Interviewer: The target is bacterial 16S rRNA (guanine(966)-N(2))-methyltransferase: MRIVAGVHGGRRIAAPPGDTTRPTSDRVREALFSVLGPLDDHVVLDLFAGSGALGLEALSRGAARAVFVERDRRALGALRANVATLGLPGERACVRAGDARRVAGDAVGRAEAYDLIFVDPPYRLAAALGAALGATLTGLLGPGARVVTESPRRAPMELTVPLTQERRYGDTLIRIHTAA

The starting minibinder is: MHPIFDDPRVRAIYDEARAQIEEALRRGPGGRAEAERVIDAAWERNRGRFDAQTIVYLRWALLKALFRLAKQ

Co-folded model of the target and the binder:
């Protein structure tokens, strides 16, 4: 896996051990971030961070801060190693260990707001998470914020935030929702 | 300006906190952490005075101000 562009472009990042499902390709990340455009001064939330590929790409492309949420111990190990390899300070790359729903709920309680939220759960969870996260995600949105979901093509994640773009990459569906 | 700033109480809170952030950043290496604490304190003092969306947007606006001021 590689950071595609920005100040860390071309840097290799590790994947969690034992992940044999479907890795998001460097090509899919390139296409997604081309659509997202400039990320300067963005505060980013990566709710199912894994190795951190999405949040780290955002930082590389100019995001001011990324918060990474991950509950799996092996994934957290890879994520923290990747943050260290890229030399990212804690104020720019904040790792929060825990369940995405609990961590997001805590963030709502603190009135945290984000410009860009990635929701890239394990595929078995994707269909259920729209309902489970709906109000919580709404509470985390800054003005004009975008939520990016990744789901199986046949089981899209539905959110109440308006859908503004949809892209299909094989069996993967990427949706971008934009707050008012 | 976001519509929350039509309320002069919100503008006053923002302006005071922004000035404190500027002062904190002028103090050198520890100033970033102090500026973050200014934002947290503004939220804590005011969270009960306005609806949730107003407080979220106020906190967001102060964080964006911090990022822009830190670049100067």
């Amino acid at each position: 896996m590689r950071i595609v562009a920005g100040v860390h472009g071309g840097r290799r990042i590790a994947a969690p051990p034992g992940d044999t499902t479907r890795p998001t390709s460097d090509r899919v990340r390139e296409a997604l971030f081309s659509v997202l455009g400039p990320l300067d001064d963005h505060v980013v939330l990566d709710l199912f961070a894994g190795s951190g590929a999405l949040g780290l790409e955002a930082l590389s492309r100019g995001a001011a801060r990324a918060v990474f949420v991950e509950r799996d111990r092996r994934a957290l190990g890879a994520l923290r190693a990747n943050v260290a390899t890229l030399g990212l300070p804690g104020e720019r790359a904040c790792v929060r260990a825990g369940d995405a729903r609990r961590v997001a709920g805590d963030a709502v309680g603190r009135a945290e707001a984000y410009d860009l939220i990635f929701v890239d759960p394990p595929y078995r969870l994707a269909a259920a998470l729209g309902a489970a996260l709906g109000a919580t995600l709404t509470g985390l949105l800054g003005p004009g914020a975008r939520v990016v979901t990744e789901s199986p093509r046949r089981a899209p994640m539905e959110l109440t935030v308006p859908l503004t773009q949809e892209r299909r990459y094989g069996d993967t569906l990427i949706r971008i929702h934009t707050a008012a | 300006m976001h519509p929350i700033f039509d309320d002069p109480r919100v503008r006053a809170i923002y302006d005071e906190a922004r000035a404190q952030i500027e002062e904190a950043l002028r103090r050198g290496p520890g100033g970033r952490a102090e500026a973050e604490r200014v934002i947290d304190a503004a939220w804590e003092r005011n969270r009960g005075r306005f609806d949730a969306q107003t407080i979220v947007y106020l906190r967001w606006a102060l964080l964006k101000a911090l990022f822009r001021l830190a670049k100067q």

All structures and binding outcomes here are computed, not measured.

Does V56K make this a better binder?

Designer: Yes, a far better one in the prediction. Valine, in the binder's third helix, rests against target A111 and A113. Lysine keeps those contacts and adds hydrogen bonds to the target backbone at G139 and L141, probably because its long chain brings an amino group within reach of carbonyl oxygens. This becomes the parent sequence.

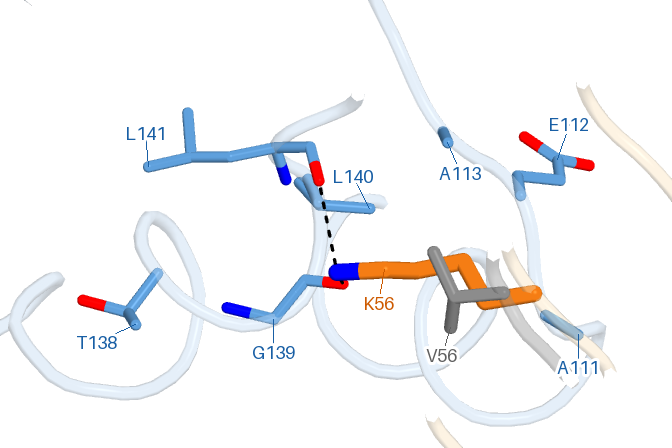
V56K near target A111, A113, G139 and L141, with the old side chain gray, the new one orange and target residues blue. These views use one predicted model apiece and draw its polar contacts as dashes; the text counts only contacts that most of the models share.

Interviewer: Does K64P weaken binding?

Designer: Yes, predicted binding is far weaker, with no reliable placement on the target. Lysine forms a salt bridge with target D115 and bonds to the backbone of target D41. Proline can do neither and may distort the third helix. K64 stays.

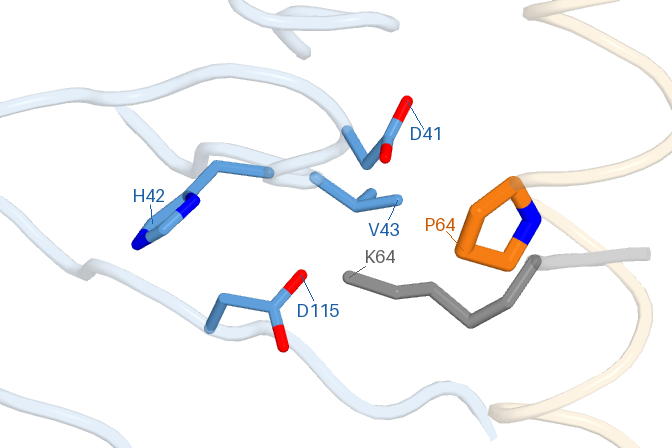
K64P near target D41, V43 and D115.

Interviewer: How would a binder carrying H2S/R59Q/W60H fare against the parent sequence?

Designer: Likely on par. Serine nearly loses contact with target P143, while glutamine bonds to the target backbone at R110 and A111. Histidine keeps tryptophan's hydrogen bond to target D115 and reaches target V43. Gains and losses may cancel, and none of these substitutions is kept.

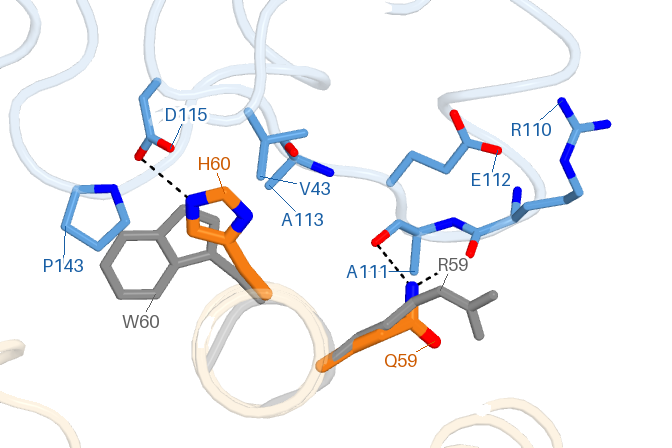
W60H and R59Q near target V43, R110, A111 and D115.

Interviewer: Does I13L/K56F/L63R tend to improve or spoil binding?

Designer: It is predicted to spoil it badly, leaving no dependable pose. Binder I13 has no steady target contact, phenylalanine cannot make K56's hydrogen bonds, and arginine puts a charge near target V43 and R65. This step cannot separate their effects, and all are dropped.

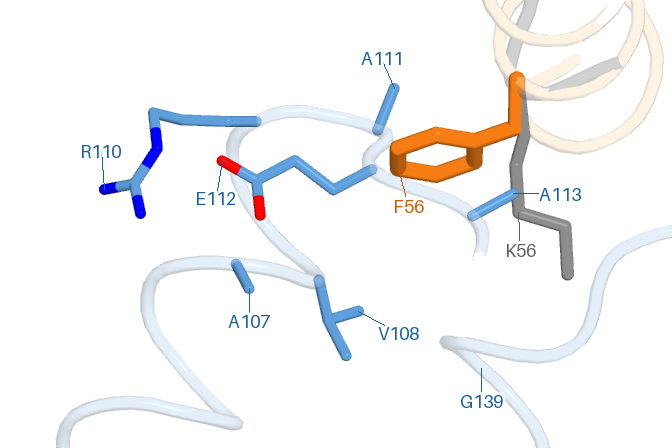
K56F near target A111, A113 and G139, with the variant laid onto the earlier design's pose.

Interviewer: Is the binder better with R68I?

Designer: No, it is predicted to be far worse. Arginine, in the third helix, pairs with target D41, whereas isoleucine leans on target V43. The binder shifts, and its E36 loses a salt bridge to target R65. The positive charge may help position the helix, so R68 stays.

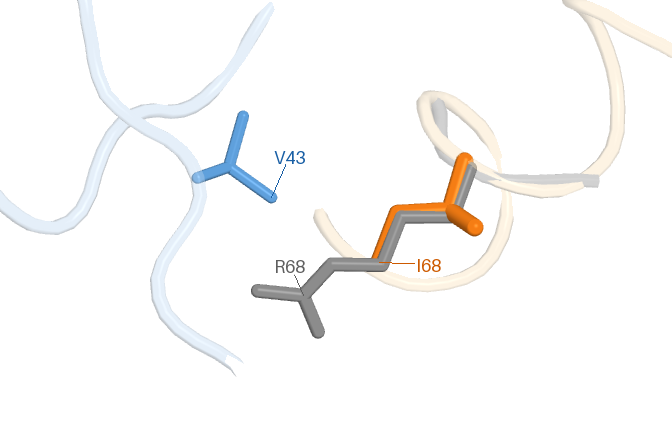
R68I near target V43, with the old binder laid onto the new pose.

Interviewer: Does Y57I make it a weaker binder?

Designer: No, a stronger one in the prediction. Tyrosine lies against the target loop at G142 and P143, and isoleucine touches only P143. A compact hydrophobic group may suit the proline, though the contacts don't really explain the gain. I57 joins the parent sequence.

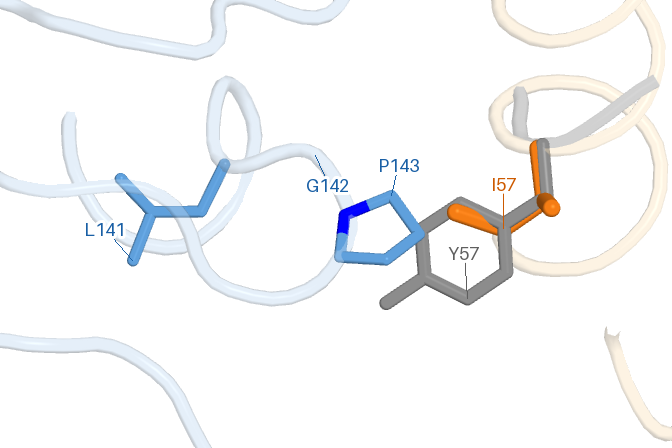
Y57I near target L141, G142 and P143.

Interviewer: How would I4V fare?

Designer: Likely level with the parent sequence. Neither residue, in the binder's opening loop, makes steady contact with the target. I4 stays.

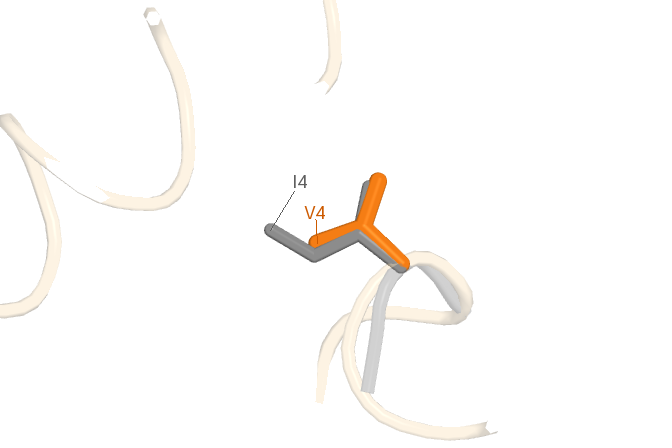
I4V, with no target residue close enough to draw.

Interviewer: Does K71Y help or hurt binding?

Designer: It is expected to hurt. Lysine, at the end of the third helix, forms a salt bridge with target D41, and tyrosine settles against target A64 instead. Binder K64 picks up a bridge to that aspartate, but apparently does not compensate. K71 stays.

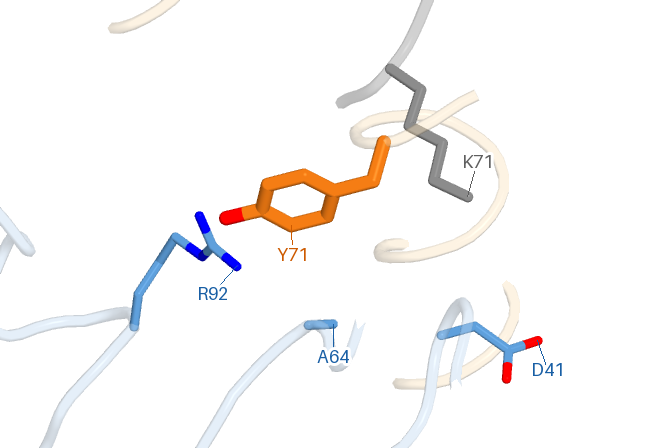
K71Y near target D41, A64 and R92.

Interviewer: Does H2P/F67R/K71R make a better binder?

Designer: No, a far worse one computationally, with no trustworthy pose. In the parent sequence, H2 touches target P143, F67 covers target V43, A64 and R65, and K71 pairs with target D41. Replacing a ring with a positive charge beside the target's arginine is a plausible cause, but it is not tested alone. The parent sequence stands.

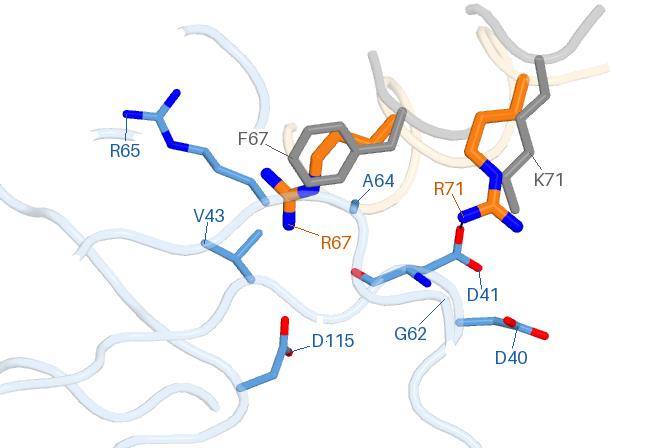
F67R and K71R near target D41, V43, A64 and R65.

Interviewer: Is binding weaker with R49T/F50Y/W60L?

Designer: No, it is predicted to be stronger. Binder positions 49 and 50 make no steady target contact before or after. Leucine gives up tryptophan's hydrogen bond to target D115 and nestles against target V43 and A113, a natural nonpolar match. Binder K56 and R59 also gain bonds to the target backbone, at T138 and R110 respectively. No single substitution can take the credit, and all three enter the parent sequence.

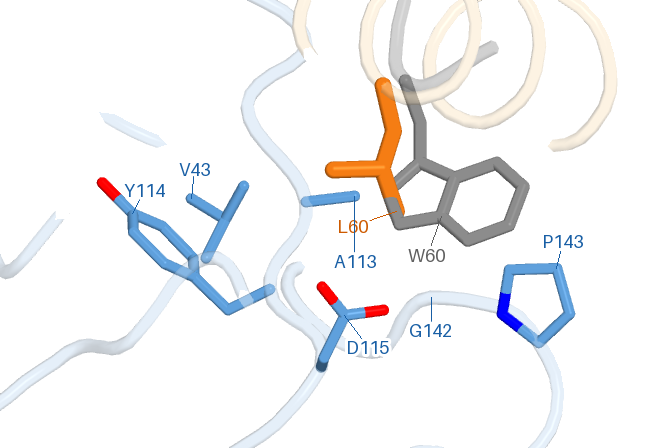
W60L near target V43, A113, D115 and P143.

Interviewer: How would R47N/L60M/L63E compare with that parent sequence?

Designer: Likely far worse. Asparagine loses arginine's bond to the backbone of target G109. Methionine leaves target V43 for Y114, D115 and G142, and glutamate at binder position 63 loses that valine too. Uncovering this hydrophobic spot may be the cost, though the substitutions come together. None is kept.

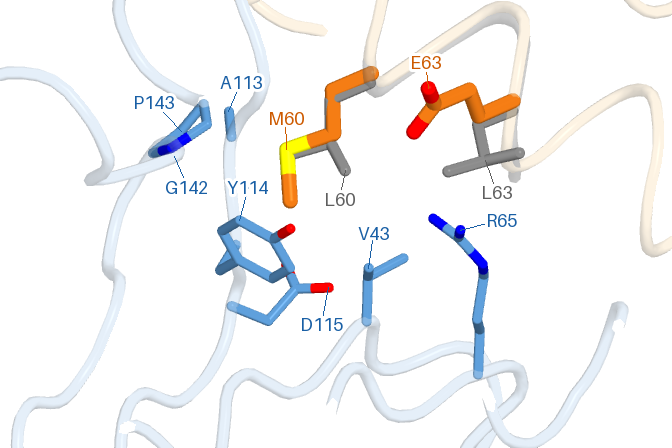
L60M and L63E near target V43, A113, Y114 and D115.

Interviewer: Does K56V tend to improve binding or spoil it?

Designer: It tends to spoil it in the prediction. Valine still meets target A111 and A113 but cannot bond to the target backbone at T138, G139 and L141. This reverses the first step and supports the idea that lysine's polar tip matters. K56 stays.

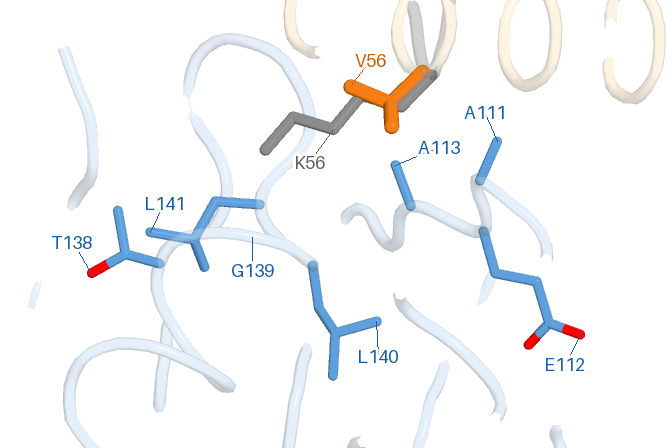
K56V near target A111, A113, T138, G139 and L141.

Interviewer: Does L60Q give a better binder?

Designer: No, the predicted result is far worse. Glutamine keeps target A113 and hydrogen-bonds to target D115, but both it and binder L63 lose target V43. Tryptophan and histidine make a bond to D115 too, so that bond alone seems not to decide the outcome. Glutamine may offer too little nonpolar or ring surface. L60 stays.

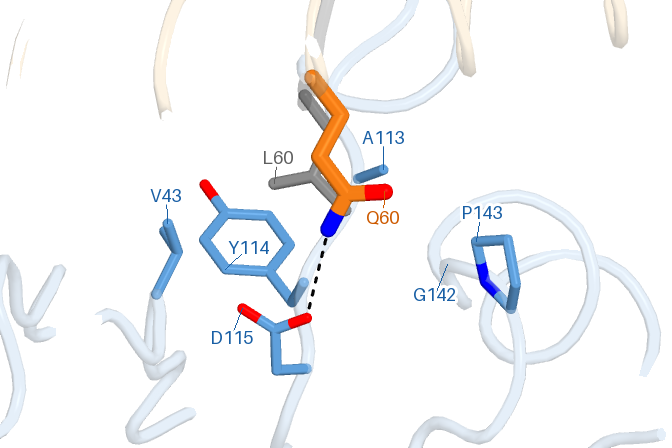
L60Q near target V43, A113 and D115.

Interviewer: Does R68K weaken binding?

Designer: No, predicted binding is about the same. Lysine only grazes target D41, where arginine makes a salt bridge. Considering the isoleucine result, a positive charge here may matter more than that exact pairing. The parent sequence keeps R68.

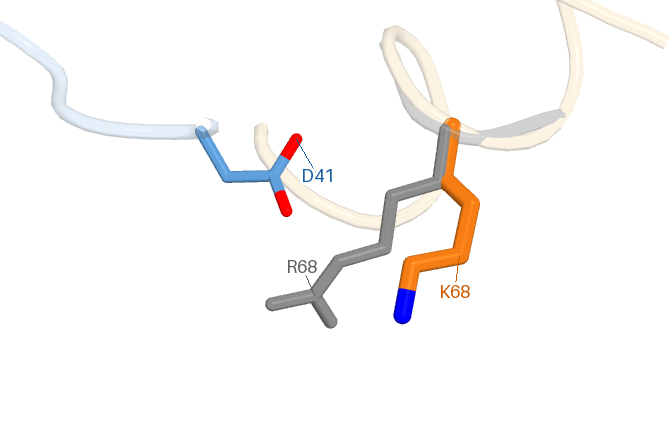
R68K near target D41.

Interviewer: How would the binder do with R32Y/W43F/L63Q?

Designer: Likely far worse than the parent sequence. In the second helix, tyrosine removes a positive charge near target R65 and still touches target E91, while phenylalanine keeps tryptophan's contacts with target R110 and A111. Glutamine loses leucine's hold on target V43. Every variant replacing binder L63 fares badly, which suggests it matters, but each carries other substitutions. These are dropped.

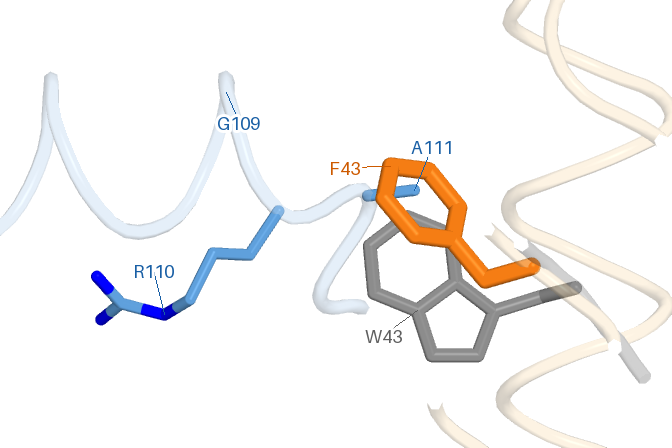
W43F near target G109, R110 and A111.

Interviewer: Does R47T improve or spoil binding?

Designer: It seems to do neither in the prediction. Threonine, in the second helix, loses arginine's hydrogen bond to the backbone of target G109, so that bond looks dispensable. R47 stays.

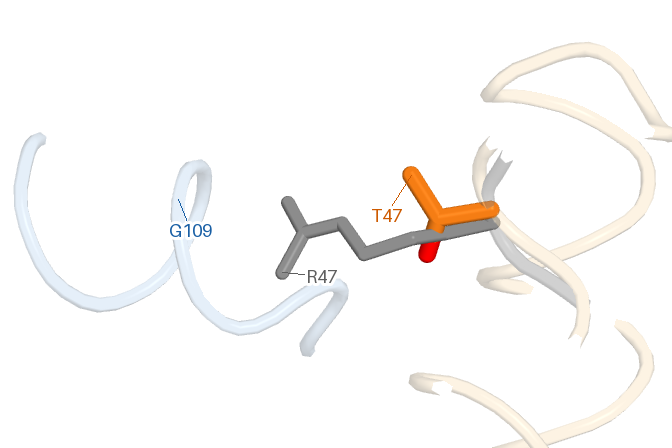
R47T near target G109.

Interviewer: Does E36Y make this a better binder?

Designer: No, it is predicted to be much the same. The second helix loses its salt bridge to target R65, but tyrosine rests on target E91, and binder R32 forms a bridge with that glutamate. The exchange may balance out, and E36 stays.

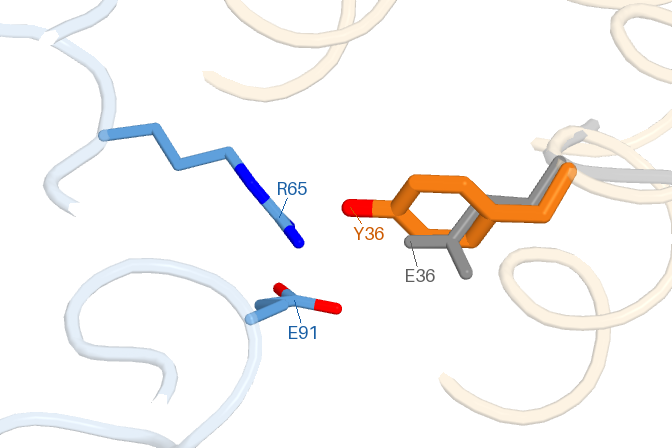
E36Y near target R65 and E91.

Interviewer: Which design comes out best overall?

Designer: The one carrying R49T/F50Y/V56K/Y57I/W60L, predicted to bind far better than the start, with a confidently modelled interface: MHPIFDDPRVRAIYDEARAQIEEALRRGPGGRAEAERVIDAAWERNRGTYDAQTIKILRLALLKALFRLAKQ

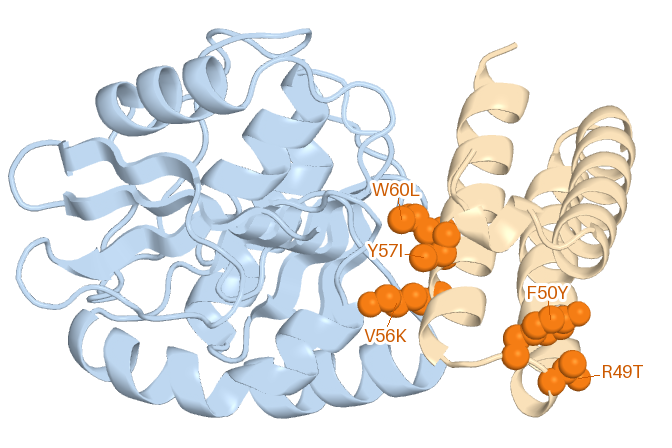
The final complex, with the target pale blue, the binder pale orange and side chains that differ from the start as orange spheres.

Interviewer: What does this target want from a binder?

Designer: The predictions favor an interface carried mainly by the binder's third helix. They favor lysine at 56, reaching the target backbone at T138, G139 and L141, and isoleucine over tyrosine at 57, against target P143. Leucines at 60 and 63 cover target V43, and phenylalanine at 67 lies on target A64 and R65, though the evidence for 63 and 67 comes only from combined substitutions. Positive side chains at 64, 68 and 71 complement target D115 and D41.

Binder positions 4, 36 and 47 tolerate the single substitutions tried. The predictions argue against proline at 64, glutamine at 60, and giving up the charge at 56, 68 or 71. More tentatively, they disfavor polar or charged side chains at 63 and arginine at 67.